# Shaping a minibinder against a Uma2 family endonuclease

The binder covered a surface made largely of loops, bordered by parts of helices and strands, where nonpolar side chains lay among charged ones. This surface belonged to the target, a Uma2 family endonuclease from Planctomycetota, of which the sequence below may represent one domain. All structures and binding effects were computed, and none was measured experimentally.

Target sequence: MSLKDFDLAEGQPGYLYELSRGVVTVMDVPNPSHFAQMIVIRNQFATYQLAHPDRIYGVGSRADCKILLPSLESERHPDLSVYITSPPRENVWSTWIPEIVIEVVSPSSKHRDYGEKAEEFFLFGVREYWIIDAAKQEMLVLRRSPEGWKERTIRPPKKYRIRLLPGFEFDCGKVFQAAQASGE

Starting binder, 65 residues: MKKLKKELKKLNKEADKAHKKLVKWLDKVYDEPDGDVTYKDLPKKYEELFEIQDKIEEVRKKINQ

Structure prediction before any mutation:
């Protein structure tokens, strides 16, 4: 399916869709563990944002951020997107570049897609791509560099200090604790 | 053969090129040792891309009539 055909297509009400290199996919409804992890992630950004009102414009959900690459026939909707810069104008969602994109691994995730997503997010201009995997008890950080993505693996009790948000320490251990508490 | 579909394909290629130019500019901003990652003049660097996106939207509306 072309990106144009995807943009014009009708989906079932209440479902979210992605175009993955010309293939339409239905985004999974998050299970309670995924939902709990998303809450803990958002709370850490919210705490920082309240303490530093001008450092984060906002945190988007799957319904907000659109990573649109017409040349690859791809439209992605990451779990979370962090926008440091304010929107340059109205109606920006197809062009406005988030600095951080975050994906939370679920049991039904297709791991082969992460390589394709990493390439697409790099091409789009994303600065950091975080893959948070409670099953592995690790967070993979892909940081943009002139040579491509530079990988770092963060495991509890280590916290991640991101250069883009001075003074922010992200605690992936709290995210993993939330996954366990939901009764996986 | 619709001229609008051909124009849309051309505009998508122009948007891709403008997007890559914006990303290259952002790379330079972030690679500088003292760079401000929340660069305040970003709206002007978006300007070329927005002009192309506006034309794309106009063509999409005509196709959907």
């Amino acid at each position: 399916m072309s990106l144009k055909d995807f943009d014009l297509a009708e989906g079932q009400p209440g479902y979210l869709y992605e175009l993955s290199r010309g293939v339409v996919t239905v985004m999974d409804v998050p299970n309670p563990s995924h939902f709990a992890q998303m809450i803990v992630i958002r709370n850490q950004f919210a705490t920082y944002q309240l303490a530093h009102p001008d450092r984060i414009y906002g945190v988007g959900s799957r319904a907000d951020c659109k990573i649109l690459l017409p040349s690859l026939e791809s439209e992605r909707h990451p779990d979370l997107s962090v926008y440091i810069t304010s929107p340059p104008r109205e109606n920006v969602w197809s062009t406005w570049i988030p600095e951080i994109v975050i994906e939370v691994v679920s049991p039904s995730s297709k791991h082969r897609d992460y390589g394709e997503k990493a390439e697409e997010f790099f091409l789009f201009g994303v600065r950091e791509y975080w893959i948070i995997d409670a099953a592995k008890q690790e967070m993979l950080v892909l940081r943009r560099s002139p040579e491509g993505w530079k990988e770092r693996t963060i495991r509890p009790p280590k916290k991640y200090r991101i250069r883009l948000l001075p003074g922010f320490e992200f605690d992936c251990g709290k995210v993993f604790q939330a996954a366990q508490a939901s009764g996986e | 053969m619709k001229k609008l579909k051909k124009e849309l394909k051309k505009l998508n290629k122009e948007a891709d090129k403008a997007h890559k130019k914006l990303v290259k500019w952002l790379d330079k901003v972030y690679d500088e040792p003292d760079g401000d990652v929340t660069y305040k003049d970003l709206p002007k660097k978006y300007e070329e891309l927005f002009e192309i996106q506006d034309k794309i939207e106009e063509v999409r509306k005509k196709i959907n009539q």

The binder presented two helices. On the first, His19 and Leu22 lay against target Ile97, while Asp27 paired with target Arg127 and Arg144. On the second, Tyr46, Leu49 and Phe50 covered the target loop between Pro88 and Trp96. Each trial modified the running best, initially this design.

## Trial 1

In the presence of Val23→Ile, Pro33→Tyr, Tyr46→Glu and Leu49→Ile, predicted binding was diminished. Tyr46 had rested against target Pro88 and Trp96 and hydrogen-bonded to the Ile97 backbone, and Leu49 had met target Thr95. Neither replacement held a steady contact. The binder shifted, and new contacts, including Ile23 with target Phe124 and Tyr33 with target Leu164, apparently did not compensate. The starting design was retained.

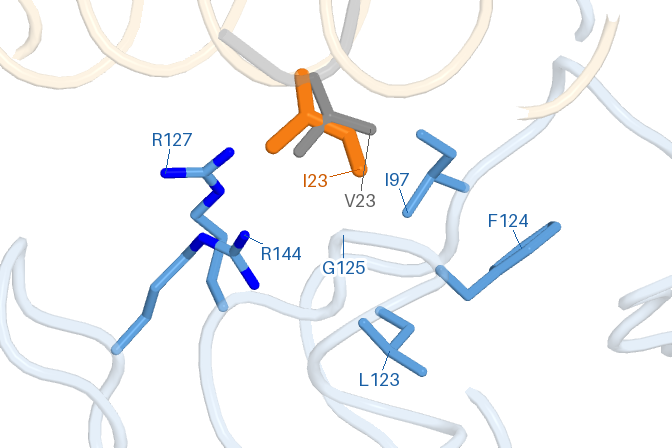
Val23→Ile near target Phe124 and Gly125, with the old side chain gray, the new one orange and target residues blue. Here and below, any dashes link polar atoms that lie close in one sampled model; a bond that most other predictions lack is treated as absent in the text.

## Trial 2

The binder with Asp16→Glu, Leu22→Phe, Asp27→Asn and Val37→Trp was predicted to underperform the running best by a wide margin. It could not be placed reliably on the target. Neutral asparagine could not have preserved the salt bridges to target Arg127 and Arg144, and phenylalanine may have crowded target Ile97, but neither effect was isolated.

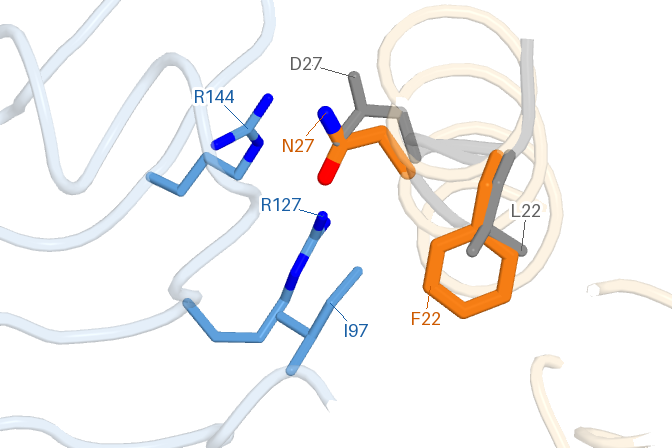
Asp27→Asn and Leu22→Phe, overlaid on the earlier pose, near target Ile97, Arg127 and Arg144.

## Trial 3

Arg60→Lys appeared inconsequential for predicted binding. On the second helix, either side chain formed a salt bridge with target Asp7, suggesting that the two positive groups served equally well. Arginine stayed.

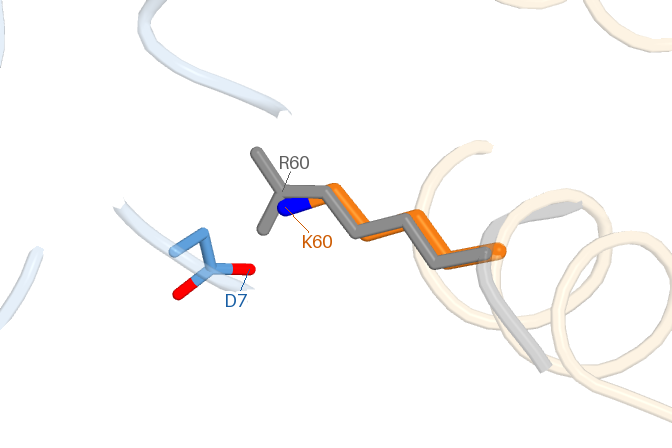
Arg60→Lys beside target Asp7.

## Trial 4

With His19→Phe, Leu26→Glu, Val37→Ile and Thr38→Val, the computed affinity was far lower than that of the running best. No dependable arrangement of the complex emerged. Of the replaced residues, only His19 had made substantial contact, touching target Ile97 and Phe124 and hydrogen-bonding to the latter's backbone. A phenylalanine ring could not supply that bond, although the new charge at position 26 may also have mattered.

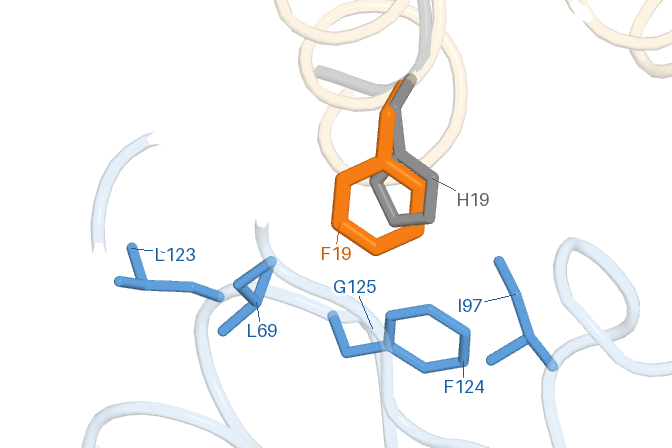
His19→Phe, overlaid on the earlier pose, near target Ile97 and Phe124.

## Trial 5

The binder with Tyr46→Leu was a weaker predicted hit than the running best. Leucine still reached target Pro88 but lost both Trp96 and the hydrogen bond to the Ile97 backbone. This single mutation suggested that the loop suited a long aromatic side chain with a polar tip.

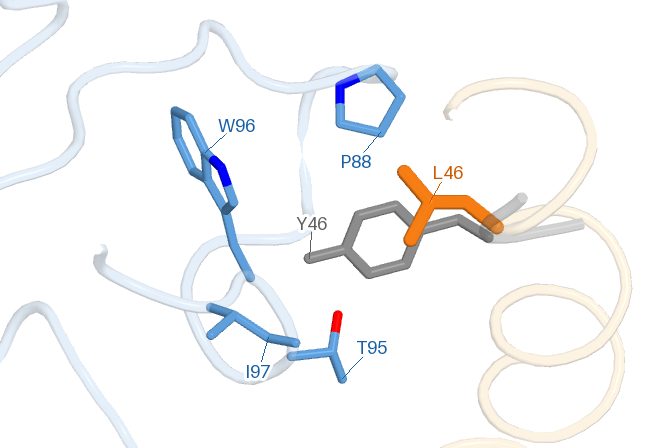
Tyr46→Leu among target Pro88, Trp96 and Ile97.

## Trial 6

Asp31→Glu had essentially no effect on modelled binding. Both acids only grazed target Pro146 from the first helix, so the extra methylene seemed to offer little. The starting design remained the running best.

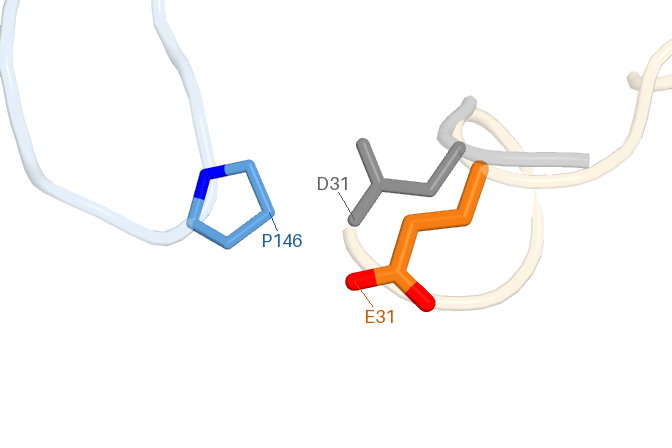
Asp31→Glu beside target Pro146.

## Trial 7

In the presence of Leu26→Lys, Tyr30→Phe, Lys40→Asp and Pro43→Tyr, predicted binding was enhanced. Leu26 had only brushed the target, whereas Lys26 lay along target Ile97, hydrogen-bonded to its backbone and formed a salt bridge with Glu99. Lysine's hydrocarbon stem and charged tip plausibly suited this mixed patch.

Phe30 kept the contacts with target Arg127 and Leu164 and added Thr85 and Glu99. Tyr43, unlike proline, reached target Ser86 and Pro88 and hydrogen-bonded to the Ser86 backbone. Position 40 stayed out of contact, while binder Asp31 gained a salt bridge to target Arg127. No mutation could be credited alone, and all four were carried forward.

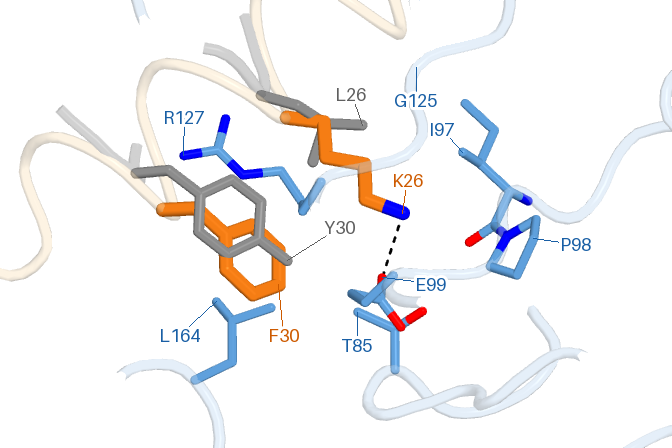
Tyr30→Phe and Leu26→Lys near target Thr85, Ile97, Glu99 and Arg127.

## Trial 8

The binder with His19→Met, Asp27→Glu, Phe50→Met and Arg60→Ile was predicted to fall far short of the running best. Its position on the target was uncertain. The mutations removed the imidazole beside target Phe124 and the charge facing target Asp7, and altered the side chains meeting target Arg127 and Pro88. Their separate costs remained unknown.

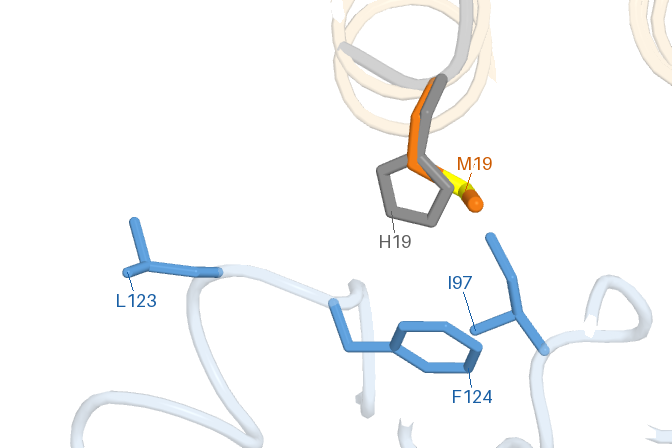
His19→Met, overlaid on the earlier pose, near target Ile97, Leu123 and Phe124.

## Trial 9

Lys26→Asp appeared severely detrimental to predicted binding. Without a reliable model of the complex, the cause had to be inferred. Aspartate could not donate lysine's hydrogen bond to the target Ile97 backbone, and its negative charge would be expected to repel target Glu99. Lysine stayed.

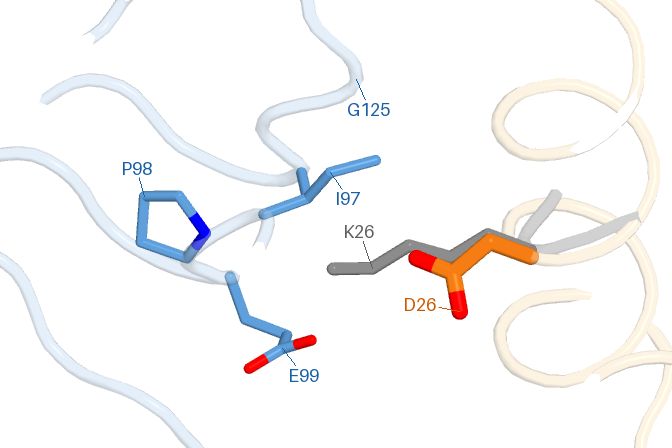
Lys26→Asp, overlaid on the earlier pose, near target Ile97 and Glu99.

## Trial 10

The Phe50→Ile variant's computed affinity was higher than that of the running best. Phenylalanine had touched target Pro88, Arg89, Val92 and Thr95, and isoleucine kept only the first two, so the contacts did not explain the gain. A compact, branched side chain may simply have fitted the loop more comfortably. This variant became the running best.

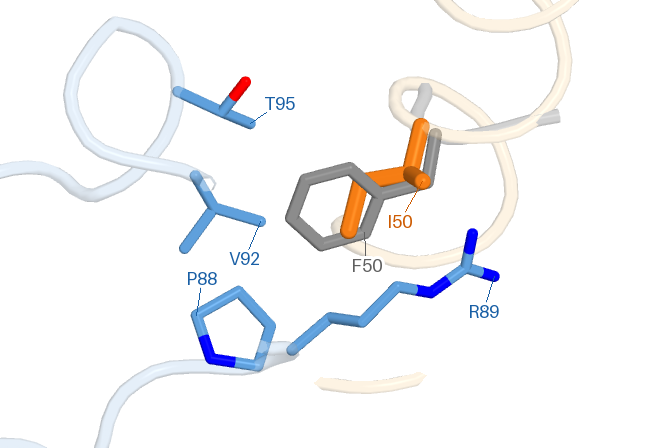
Phe50→Ile among target Pro88, Arg89, Val92 and Thr95.

## Trial 11

The binder with Val29→Leu, Tyr46→Phe, Glu47→Lys and Asn64→Lys was a much weaker predicted hit than the running best. Phe46 remained against the loop but, lacking a hydroxyl, lost the hydrogen bond to target Ile97. Binder Ile50 also exchanged target Pro88 and Arg89 for Val92. Positions 29 and 47 made no lasting contact, and Lys64 met target Leu8. The missing hydroxyl was a plausible cause, though it was not tested alone.

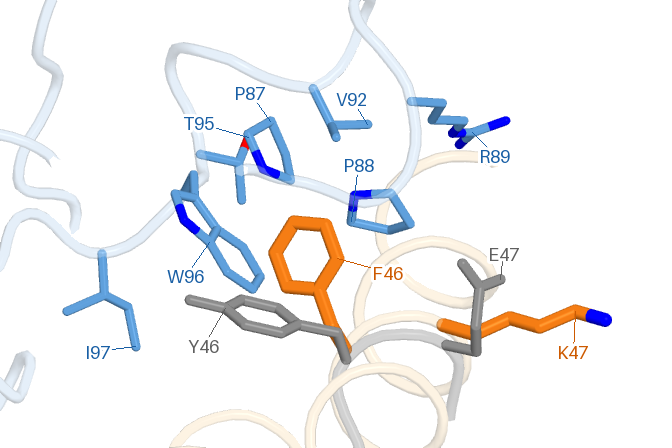
Tyr46→Phe and Glu47→Lys near target Pro88, Trp96 and Ile97.

## Trial 12

Together, Lys26→Leu, Phe30→Tyr, Asp40→Lys and Tyr43→Glu greatly weakened modelled binding. Leu26 gave up the polar bonds to target Ile97 and Glu99, and Glu43 lost hold of target Ser86 and Pro88. Position 40 again made no steady contact. Tyr30 hydrogen-bonded to target Glu99, apparently too little to offset the losses.

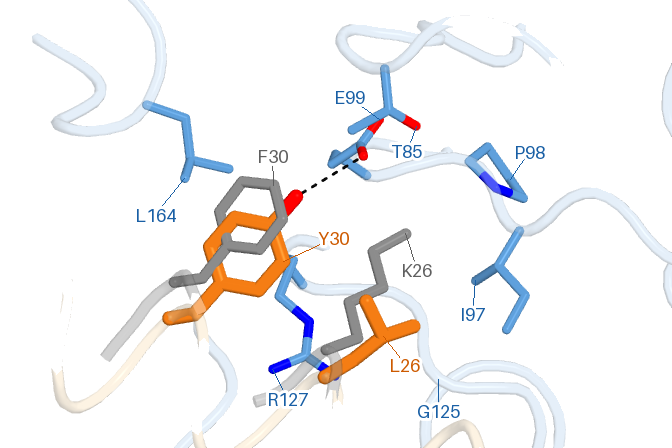
Phe30→Tyr and Lys26→Leu near target Ile97, Glu99, Arg127 and Leu164.

## Trial 13

In the presence of Tyr43→Gln, predicted binding was diminished. Glutamine preserved contact with target Pro88 but neither rested against Ser86 nor bonded to its backbone. Although able to donate hydrogen bonds, it probably lacked tyrosine's reach and rigidity.

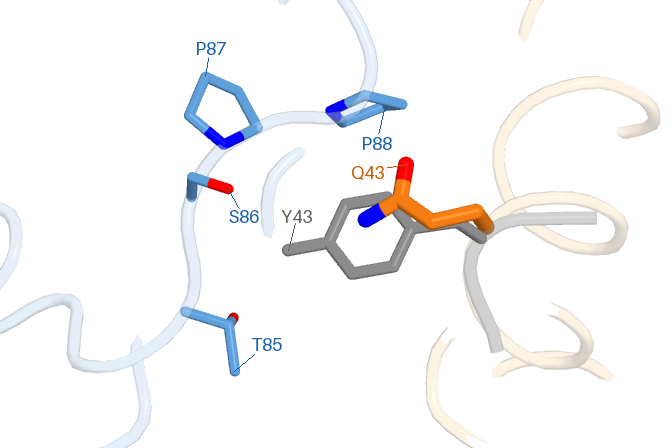
Tyr43→Gln beside target Ser86 and Pro88.

## Trial 14

The binder with Asp27→Tyr was predicted to underperform the running best severely. The ring met target Gly125 and Arg127 and hydrogen-bonded to the Gly125 backbone, but the salt bridges to Arg127 and Arg144 vanished. Binder Tyr43 also lost target Ser86. The arginine pair seemed to need an opposite charge more than added bulk.

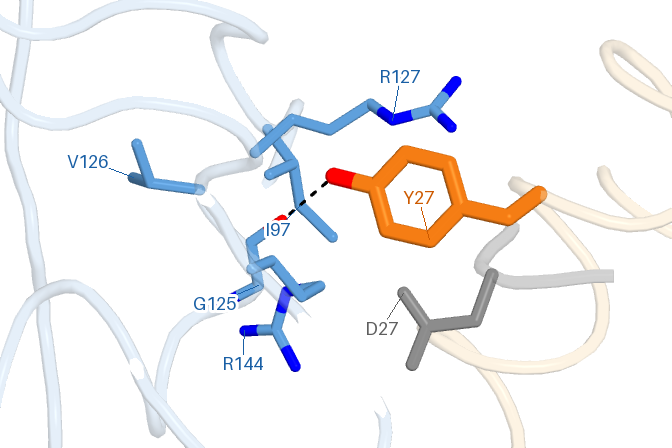
Asp27→Tyr near target Gly125, Arg127 and Arg144.

## Trial 15

Tyr43→Lys appeared detrimental to predicted binding. Lysine merely skimmed target Pro87 and Pro88 and made no bond to Ser86. As with glutamine, a flexible chain seemed a poor substitute for a flat ring against this proline-rich stretch.

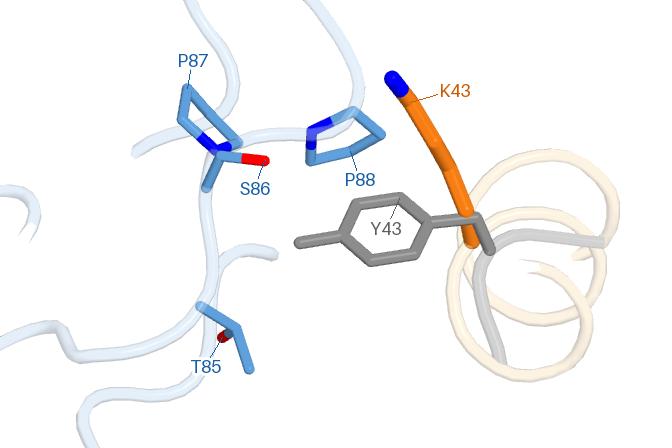
Tyr43→Lys beside target Ser86, Pro87 and Pro88.

## Trial 16

With Tyr46→Leu, Asp54→Tyr, Arg60→Tyr and Asn64→Val, the computed affinity was far lower than that of the running best. The binder found no convincing placement. Leu46 had already been unfavorable alone, and removing the acid paired with target Arg89 may have compounded the loss. Positions 60 and 64 had made only glancing contacts in the running best.

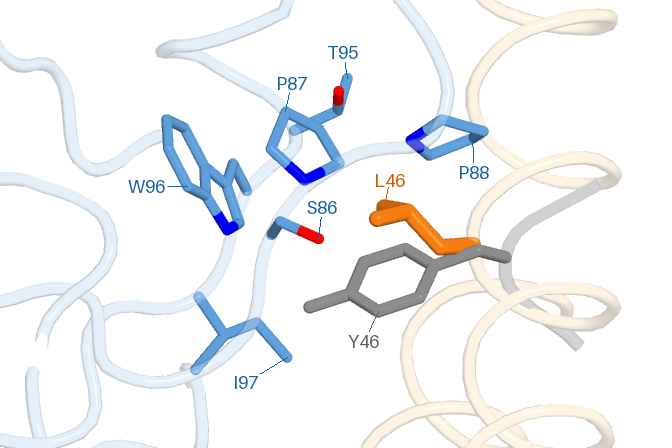
Tyr46→Leu, overlaid on the earlier pose, near target Pro88, Trp96 and Ile97.

## Trial 17

The binder with Ile63→Val was predicted to be comparable to the running best. Near the end of the second helix, both side chains scarcely reached target Lys4, so shortening probably sacrificed little. Isoleucine stayed.

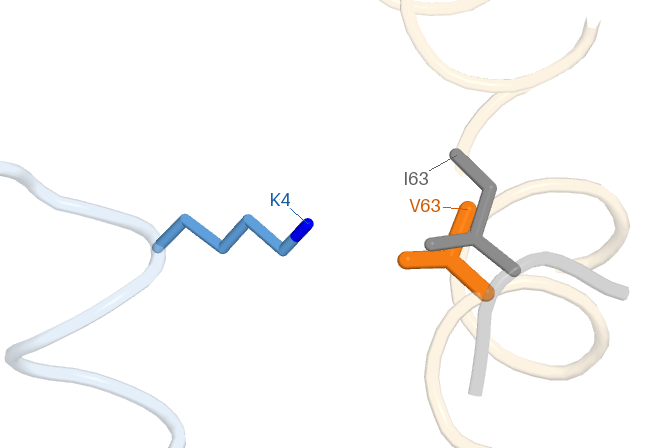
Ile63→Val beside target Lys4.

## Trial 18

Tyr39→Met had no appreciable effect on modelled binding. Both residues leaned on target Thr85, suggesting that this contact did not require a ring or hydroxyl. Tyrosine was retained.

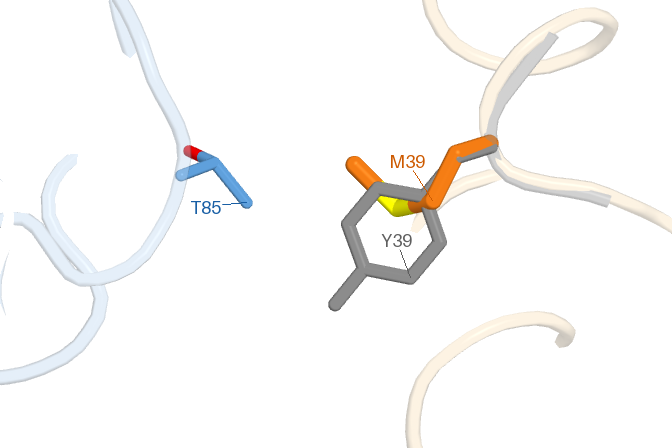
Tyr39→Met beside target Thr85.

## The resulting design

The best design overall came from trial 10 and carried Leu26→Lys, Tyr30→Phe, Lys40→Asp, Pro43→Tyr and Phe50→Ile. It was predicted to bind far better than the starting design, with a confidently modelled interface.

Final binder: MKKLKKELKKLNKEADKAHKKLVKWKDKVFDEPDGDVTYDDLYKKYEELIEIQDKIEEVRKKINQ

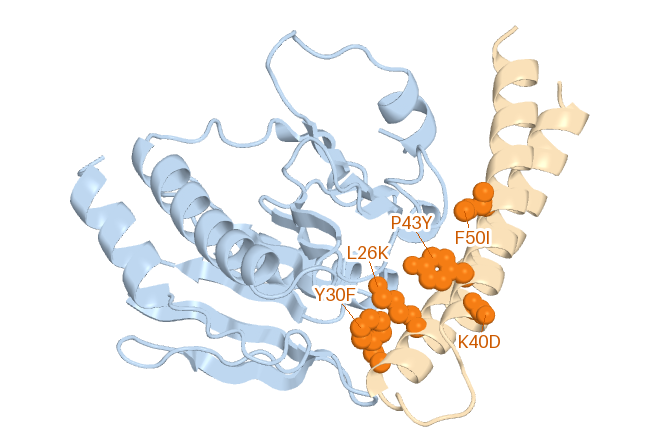
The whole final complex, with the target pale blue, the binder pale orange and side chains that differ from the start as orange spheres.

## What the target wanted from a binder

On the first helix, the predictions favored complementary charges: lysine at position 26 for target Glu99 and the Ile97 backbone, and aspartate at 27 for target Arg127 and Arg144. Binder His19 and Phe30 flanked these, although neither was tested alone.

On the second helix, they favored tyrosines at 43 and 46, each combining a ring against target Pro88 with a hydrogen bond to the target backbone. Isoleucine was preferred to phenylalanine at 50, near the salt bridge from binder Asp54 to target Arg89. Binder positions 31, 39, 60 and 63 tolerated modest substitutions.

The clearest changes to avoid were an acid at 26, an aromatic ring in place of the acid at 27, and replacement of Tyr43 or Tyr46. Additional contacts elsewhere did not rescue predicted binding when these charge pairs or backbone hydrogen bonds were lost.